Scientist: The target is a dynein light chain from Oligohymenophorea, and the binder is an antibody Fv.

Target: MENKDDRNKISVKGLDMTTDMEADAYEIALKALDRFSIEKDMAQYIKNEFDRLHEKYWHCIVGKQFGSSVTHDSKHYIYFYIGEMSFLLYRFG

Starting design: VH: QVQLEQSGAEVKKPGSSVKVSCKASGPGADKGRVSWVRQAPGQGLEWMGRINISLGTANYAQKFQGRVTFTADKSTATSYMELRSLKSEDTAVYYCARNDDETTSFGLNVWGLGTTVTVSS VL: DIVMTQSPLSLPVIPGEPASISCRSSQSLKFYDVISRLDWYLQKPGQSPQLLIYLASNRFSGVPDRFSGSGSGTDFTLTISRVEAEDVGVYYCLQNFLFIVNTFGGGTKLEIK

How does the antibody sit?

Colleague: The structures and outcomes are all computed, with no measured affinities behind them. Numbering runs sequentially along each chain; antibody residues carry VH or VL, and unlabelled ones are the target's.

The Fv lies along the helix spanning T19 to L30. VH R33 and VH N52 engage its acidic face around D24 and E27, while VL R37 forms a salt bridge with E22. VH F106 and VL F99 cover T19 and A23, VL I100 meets Y26 and L30, and VL F31 and VL Y32 rest on the neighboring strand, V12 to L15.

Scientist: What does VL I100F do?

Colleague: Predicted affinity is higher. The CDR-L3 phenylalanine keeps isoleucine's contacts with Y26 and L30 and extends to R7 and I10, so a broad ring seems to suit this largely hydrophobic patch. VL L98 loses contacts there, while VH T57 and VH N59 gain hydrogen bonds to E27 and R7. This mutant becomes the parent sequence, the baseline for comparison.

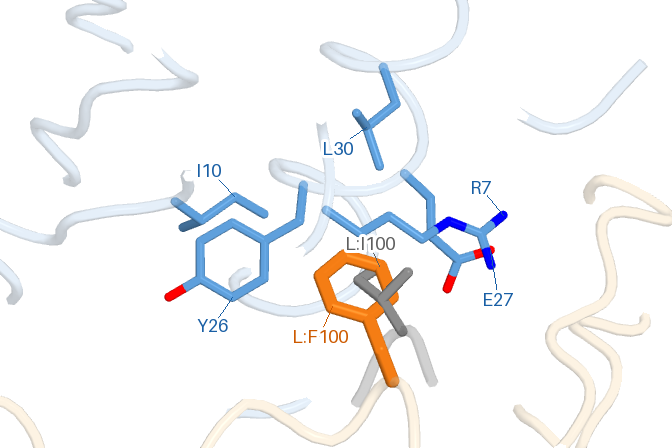
VL I100F beside target R7, I10, Y26, E27 and L30, with the old side chain gray, the new one orange and target residues blue. Only one of the repeated predictions is pictured each time, with dashes for its possible hydrogen bonds; the text follows the consensus of the predictions, so the two can differ.

Scientist: And VL R37L?

Colleague: That is computed to be strongly unfavorable, and we drop it. Leucine cannot replace the CDR-L1 arginine's salt bridge to E22. The mutant has no reliable modelled placement, suggesting that this charge pair helps position the antibody.

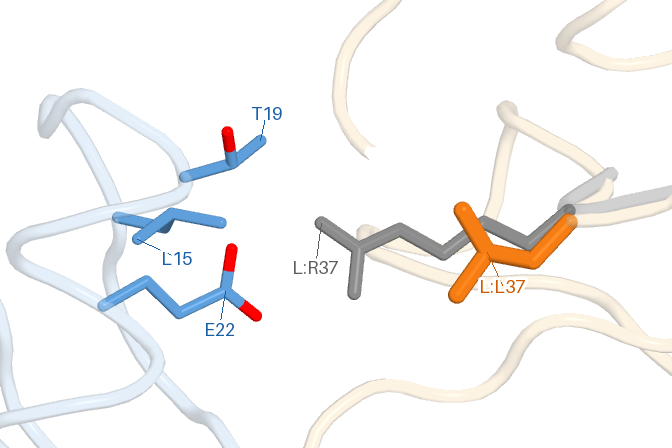
VL R37L, overlaid on the earlier pose, near target L15, T19 and E22.

Scientist: What about VH T57D/F106H with VL Y32E/F100Y?

Colleague: Predicted affinity is much lower, so the parent sequence stays. The pose shifts, and although VH D57 pairs with K31, VH H106 only grazes T19, VL E32 retains just V12 of the strand, and VL Y100 just R7. Making these aromatic positions more polar probably costs too much packing.

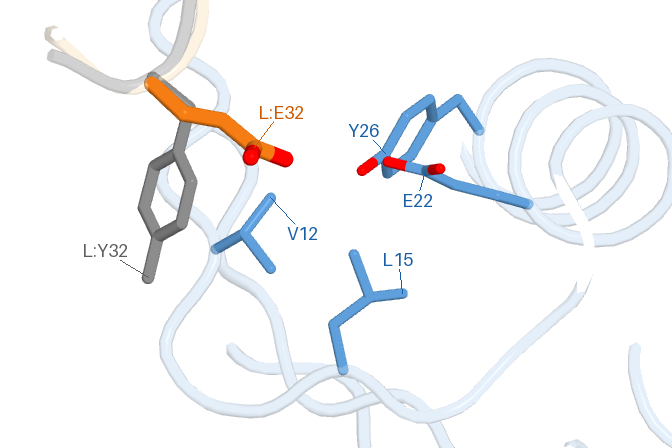
VL Y32E, with the old binder overlaid on the new pose, near target V12, L15, E22 and Y26.

Scientist: How does VH S54T with VL V101S fare?

Colleague: It is computed to be favorable, and both changes enter the parent sequence. The contacts don't explain why: VH 54 skims L53 with either side chain, and VL 101 makes no lasting contact. VL F100 gains E27, but hydrogen bonds to E27, R7 and the L15 backbone disappear.

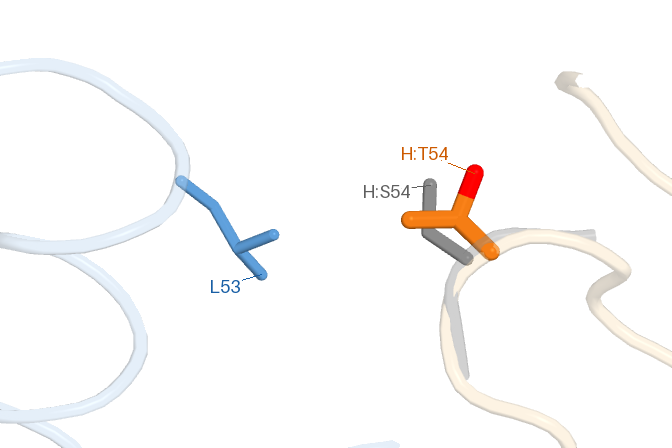
VH S54T next to target L53.

Scientist: Suppose we make VL Y32F/R37Q.

Colleague: Predicted affinity is far lower, and neither is kept. VL F32 still covers the strand, but neutral VL Q37 gives up the E22 salt bridge. As with leucine there, the missing charge is the likely cause.

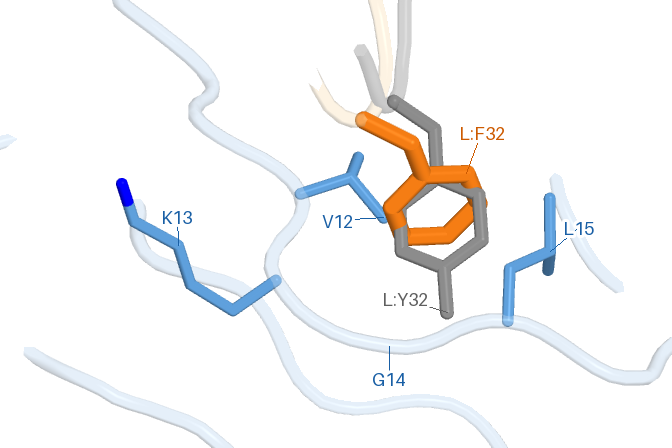
VL Y32F against target V12, K13, G14 and L15.

Scientist: And VL F31V alone?

Colleague: Predicted affinity is about the same, leaving the parent sequence as it is. Valine keeps V12 but no longer reaches L15 or E22, so the ring's extra reach appears dispensable.

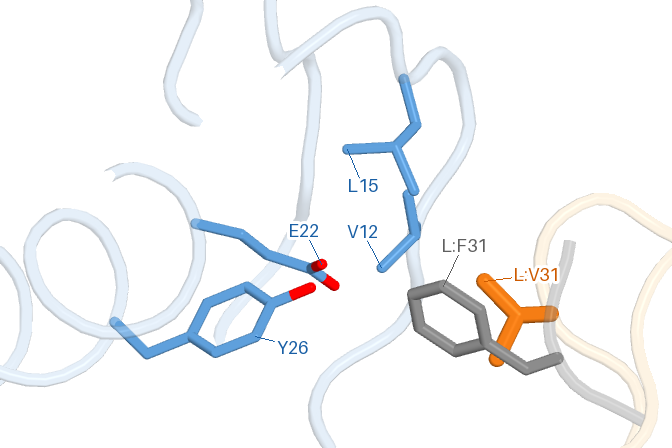
VL F31V near target V12, L15, E22 and Y26.

Scientist: What happens with VH R33L/D101S and VL F31V/F99Y?

Colleague: This mutant has higher predicted affinity and becomes the parent sequence. In CDR-H1, VH L33 keeps contact with A23 while surrendering arginine's salt bridges to D20, D24 and E27. VH S101 settles against D20, which may have repelled the old aspartate. VL Y99 preserves the ring's contacts with A23, Y26 and E27, and its hydroxyl adds a hydrogen bond to E27. VL F31V made little difference alone, and the credit cannot be divided among the rest.

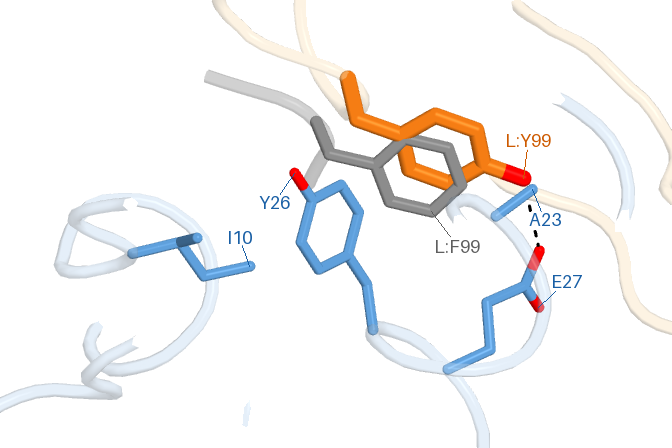
VL F99Y among target I10, A23, Y26 and E27.

Scientist: How about VH T103L with VL F100L?

Colleague: The pair is computed to be very unfavorable and is set aside. In CDR-H3, VH L103 loses the backbone hydrogen bonds that threonine made with T19. VL L100 slips off the whole patch around Y26, suggesting that hydrophobicity without the ring's shape is insufficient.

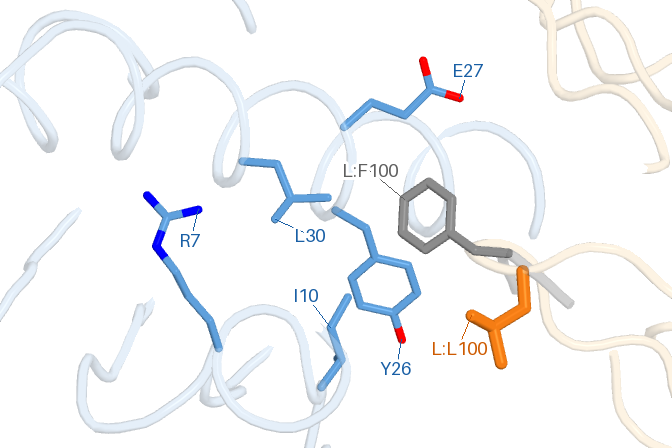
VL F100L near target R7, I10, Y26, E27 and L30.

Scientist: What comes of VH G32Q/T57I?

Colleague: Lower predicted affinity, so we keep neither. VH Q32 adds hydrogen bonds to D24 and the D20 backbone, but VH I57 can only lean against E27 and K31, where threonine hydrogen-bonded to E27. VH N52 loses its E27 bond too, and VH N99 its bond to T19. Those losses may outweigh the gains.

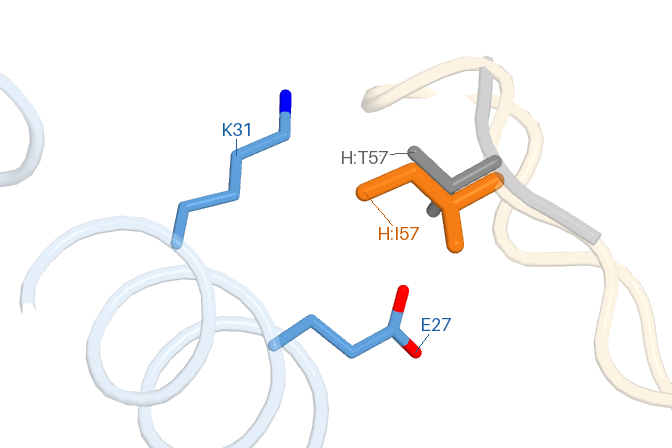
VH T57I beside target E27 and K31.

Scientist: And VH T54D/L55H/N59D/F106I?

Colleague: Predicted affinity is sharply lower, and the parent sequence stands. The pose is too uncertain to read new contacts from. Previously VH L55 lay against D24, E27 and I28, VH N59 bonded to R7, and VH F106 covered T19 and E22. Adding aspartates near an acidic helix could be part of the trouble.

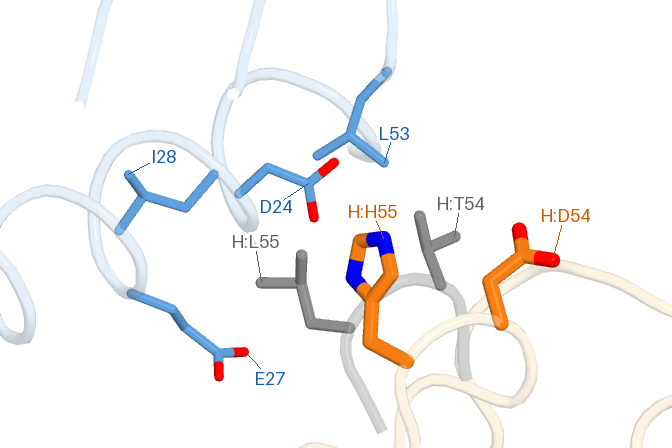
VH L55H/T54D, overlaid on the earlier pose, near target D24, E27, I28 and L53.

Scientist: What does VH L33F with VL V31M give?

Colleague: It is computed to be unfavorable and isn't retained. VH F33 extends from A23 to T19 and D20, while VH S101 loses D20; VL M31 touches V12 just as valine did. The ring may crowd its neighbor, though the contacts give no clear answer.

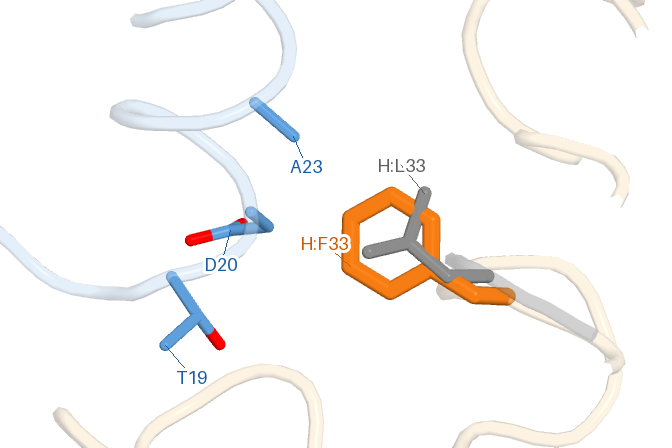
VH L33F beside target T19, D20 and A23.

Scientist: Consider VH N52L/N59Q/S101R/E102H.

Colleague: Predicted affinity is lower, so the parent sequence holds. VH R101 gains a salt bridge with D20, VH Q59 switches its hydrogen bond from R7 to E27, and VH 102 stays peripheral. But VH L52, in CDR-H2, cannot donate asparagine's hydrogen bonds to D24 and E27, plausibly the greater loss.

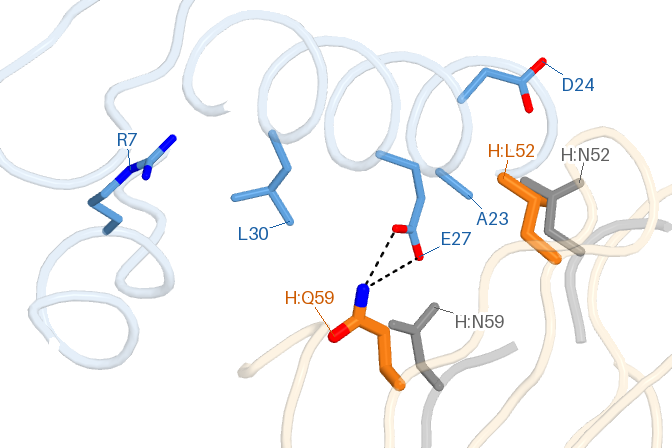
VH N52L/N59Q near target R7, A23, D24, E27 and L30.

Scientist: What of VH N59M/T103N/F106H with VL F100Q?

Colleague: Together they are computed to be unfavorable, and none carries forward. VH H106 hydrogen-bonds to T19 in place of the phenylalanine's packing, and VH M59 touches R7 without its former hydrogen bond. VH N103 lets go of T19, and polar VL Q100 leaves the Y26 patch, either of which could explain the decline.

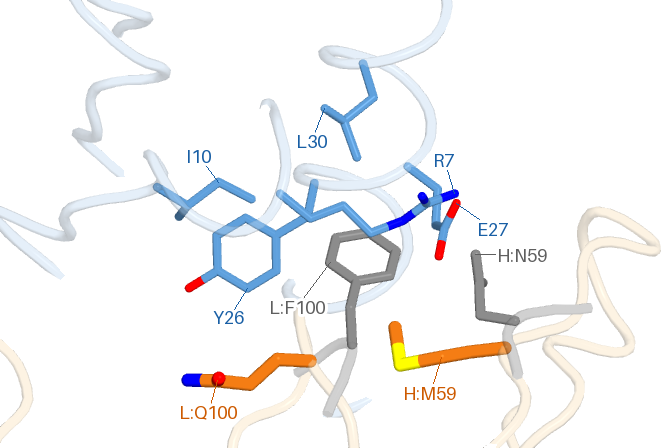
VL F100Q and VH N59M near target R7, I10, Y26, E27 and L30.

Scientist: And VH E102D/T103D/T104I with VL Y99F?

Colleague: Here predicted affinity is much lower, and we discard the mutant. VH 102 and VH 104 remain marginal, but VH D103 loses the backbone-to-backbone bond with T19 and adds negative charge near an acidic surface. VL F99, lacking the hydroxyl, loses E27. Both losses may contribute.

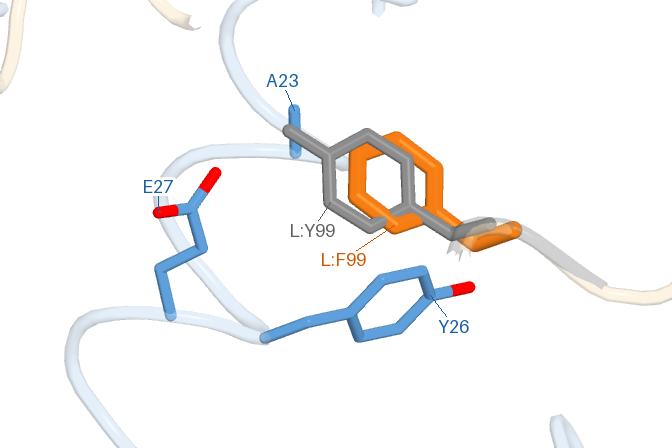
VL Y99F beside target A23, Y26 and E27.

Scientist: What about VH N52I by itself?

Colleague: The change is computed to be unfavorable, so asparagine stays. Isoleucine touches A23 and E27 but cannot hydrogen-bond to D24 or E27, and VH T57 and VL Y99 also lose their E27 bonds. The amide seems to support a polar network, which fits the leucine mutant too.

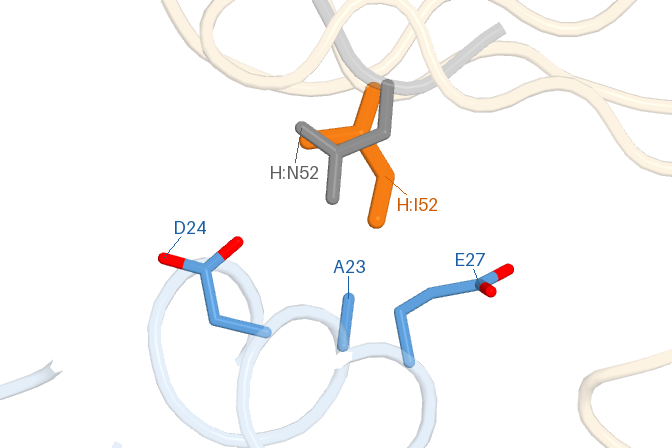
VH N52I near target A23, D24 and E27.

Scientist: How does VH G32A/S101W/S105N/F106E turn out?

Colleague: Its predicted affinity is far lower than that of the parent sequence, which remains. VH W101 reaches the target's H54 as well as D20, while VH A32 and VH N105 only brush the surface. VH E106 forfeits the ring's contacts with T19 and E22, perhaps repelled by E22, and CDR-H3 loses hydrogen bonds to T19.

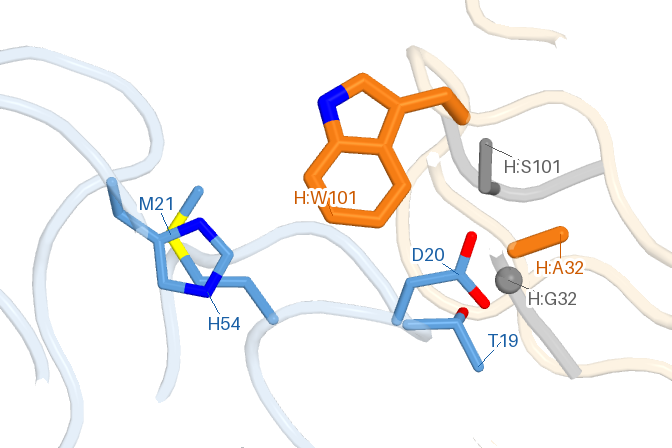
VH S101W/G32A near target T19, D20, M21 and H54.

Scientist: And VH L55V with VL Y99F?

Colleague: That combination is computed to be strongly unfavorable and is left out. The shorter VH V55 keeps D24 and I28 but misses E27, and VL F99 keeps its packing without the E27 hydrogen bond. Both mutants that remove this hydroxyl fare much worse, suggesting it matters, though neither isolates it.

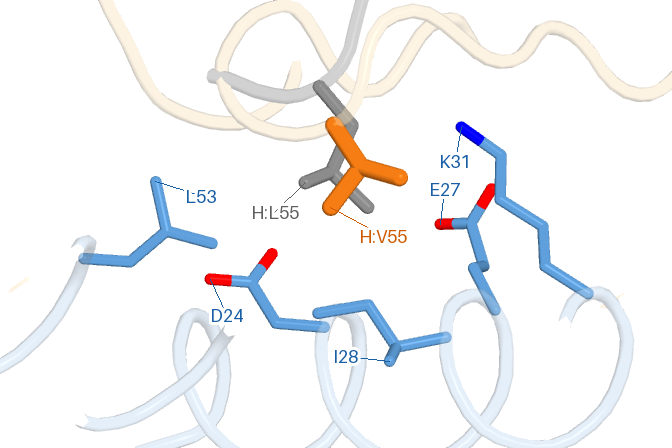
VH L55V near target D24, E27, I28, K31 and L53.

Scientist: Which design is best overall?

Colleague: The one carrying VH R33L/S54T/D101S and VL F31V/F99Y/I100F/V101S. Its predicted affinity is far higher than the starting design's, and its interface is modelled with confidence.

Final design: VH: QVQLEQSGAEVKKPGSSVKVSCKASGPGADKGLVSWVRQAPGQGLEWMGRINITLGTANYAQKFQGRVTFTADKSTATSYMELRSLKSEDTAVYYCARNDSETTSFGLNVWGLGTTVTVSS VL: DIVMTQSPLSLPVIPGEPASISCRSSQSLKVYDVISRLDWYLQKPGQSPQLLIYLASNRFSGVPDRFSGSGSGTDFTLTISRVEAEDVGVYYCLQNFLYFSNTFGGGTKLEIK

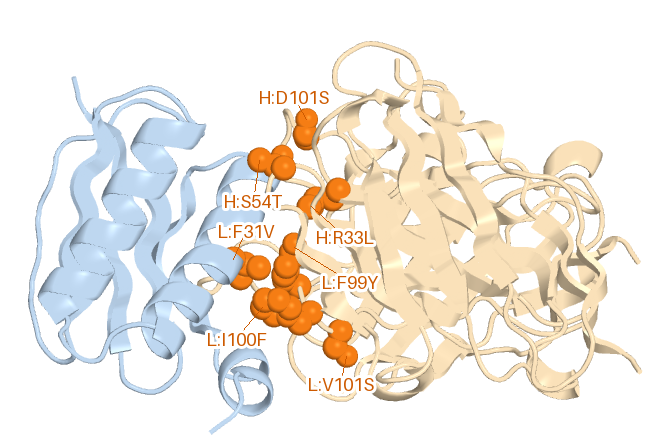
The final complex, with the target pale blue, the binder pale orange and side chains that differ from the start as orange spheres.

Scientist: So what does this target want from a binder?

Colleague: Single changes give the clearest guidance. The predictions favor phenylalanine at VL 100 over I10, Y26 and L30, arginine at VL 37 opposite E22, and asparagine at VH 52 bonding to D24 and E27. At VL 31, valine suffices.

Less certainly, since the evidence comes from combined changes, they favor hydroxyls at VL 99 and VH 57 toward E27, leucines at VH 33 and VH 55, and serine at VH 101. They also favor keeping VH T103 and VH F106 at T19, and VL Y32 on the strand.

The things to avoid are removing the charge opposite E22, replacing the hydrogen-bond donors around E27 with nonpolar groups and, probably, adding acidic side chains near the helix or giving up the aromatic contacts at VL 100 and VH 106.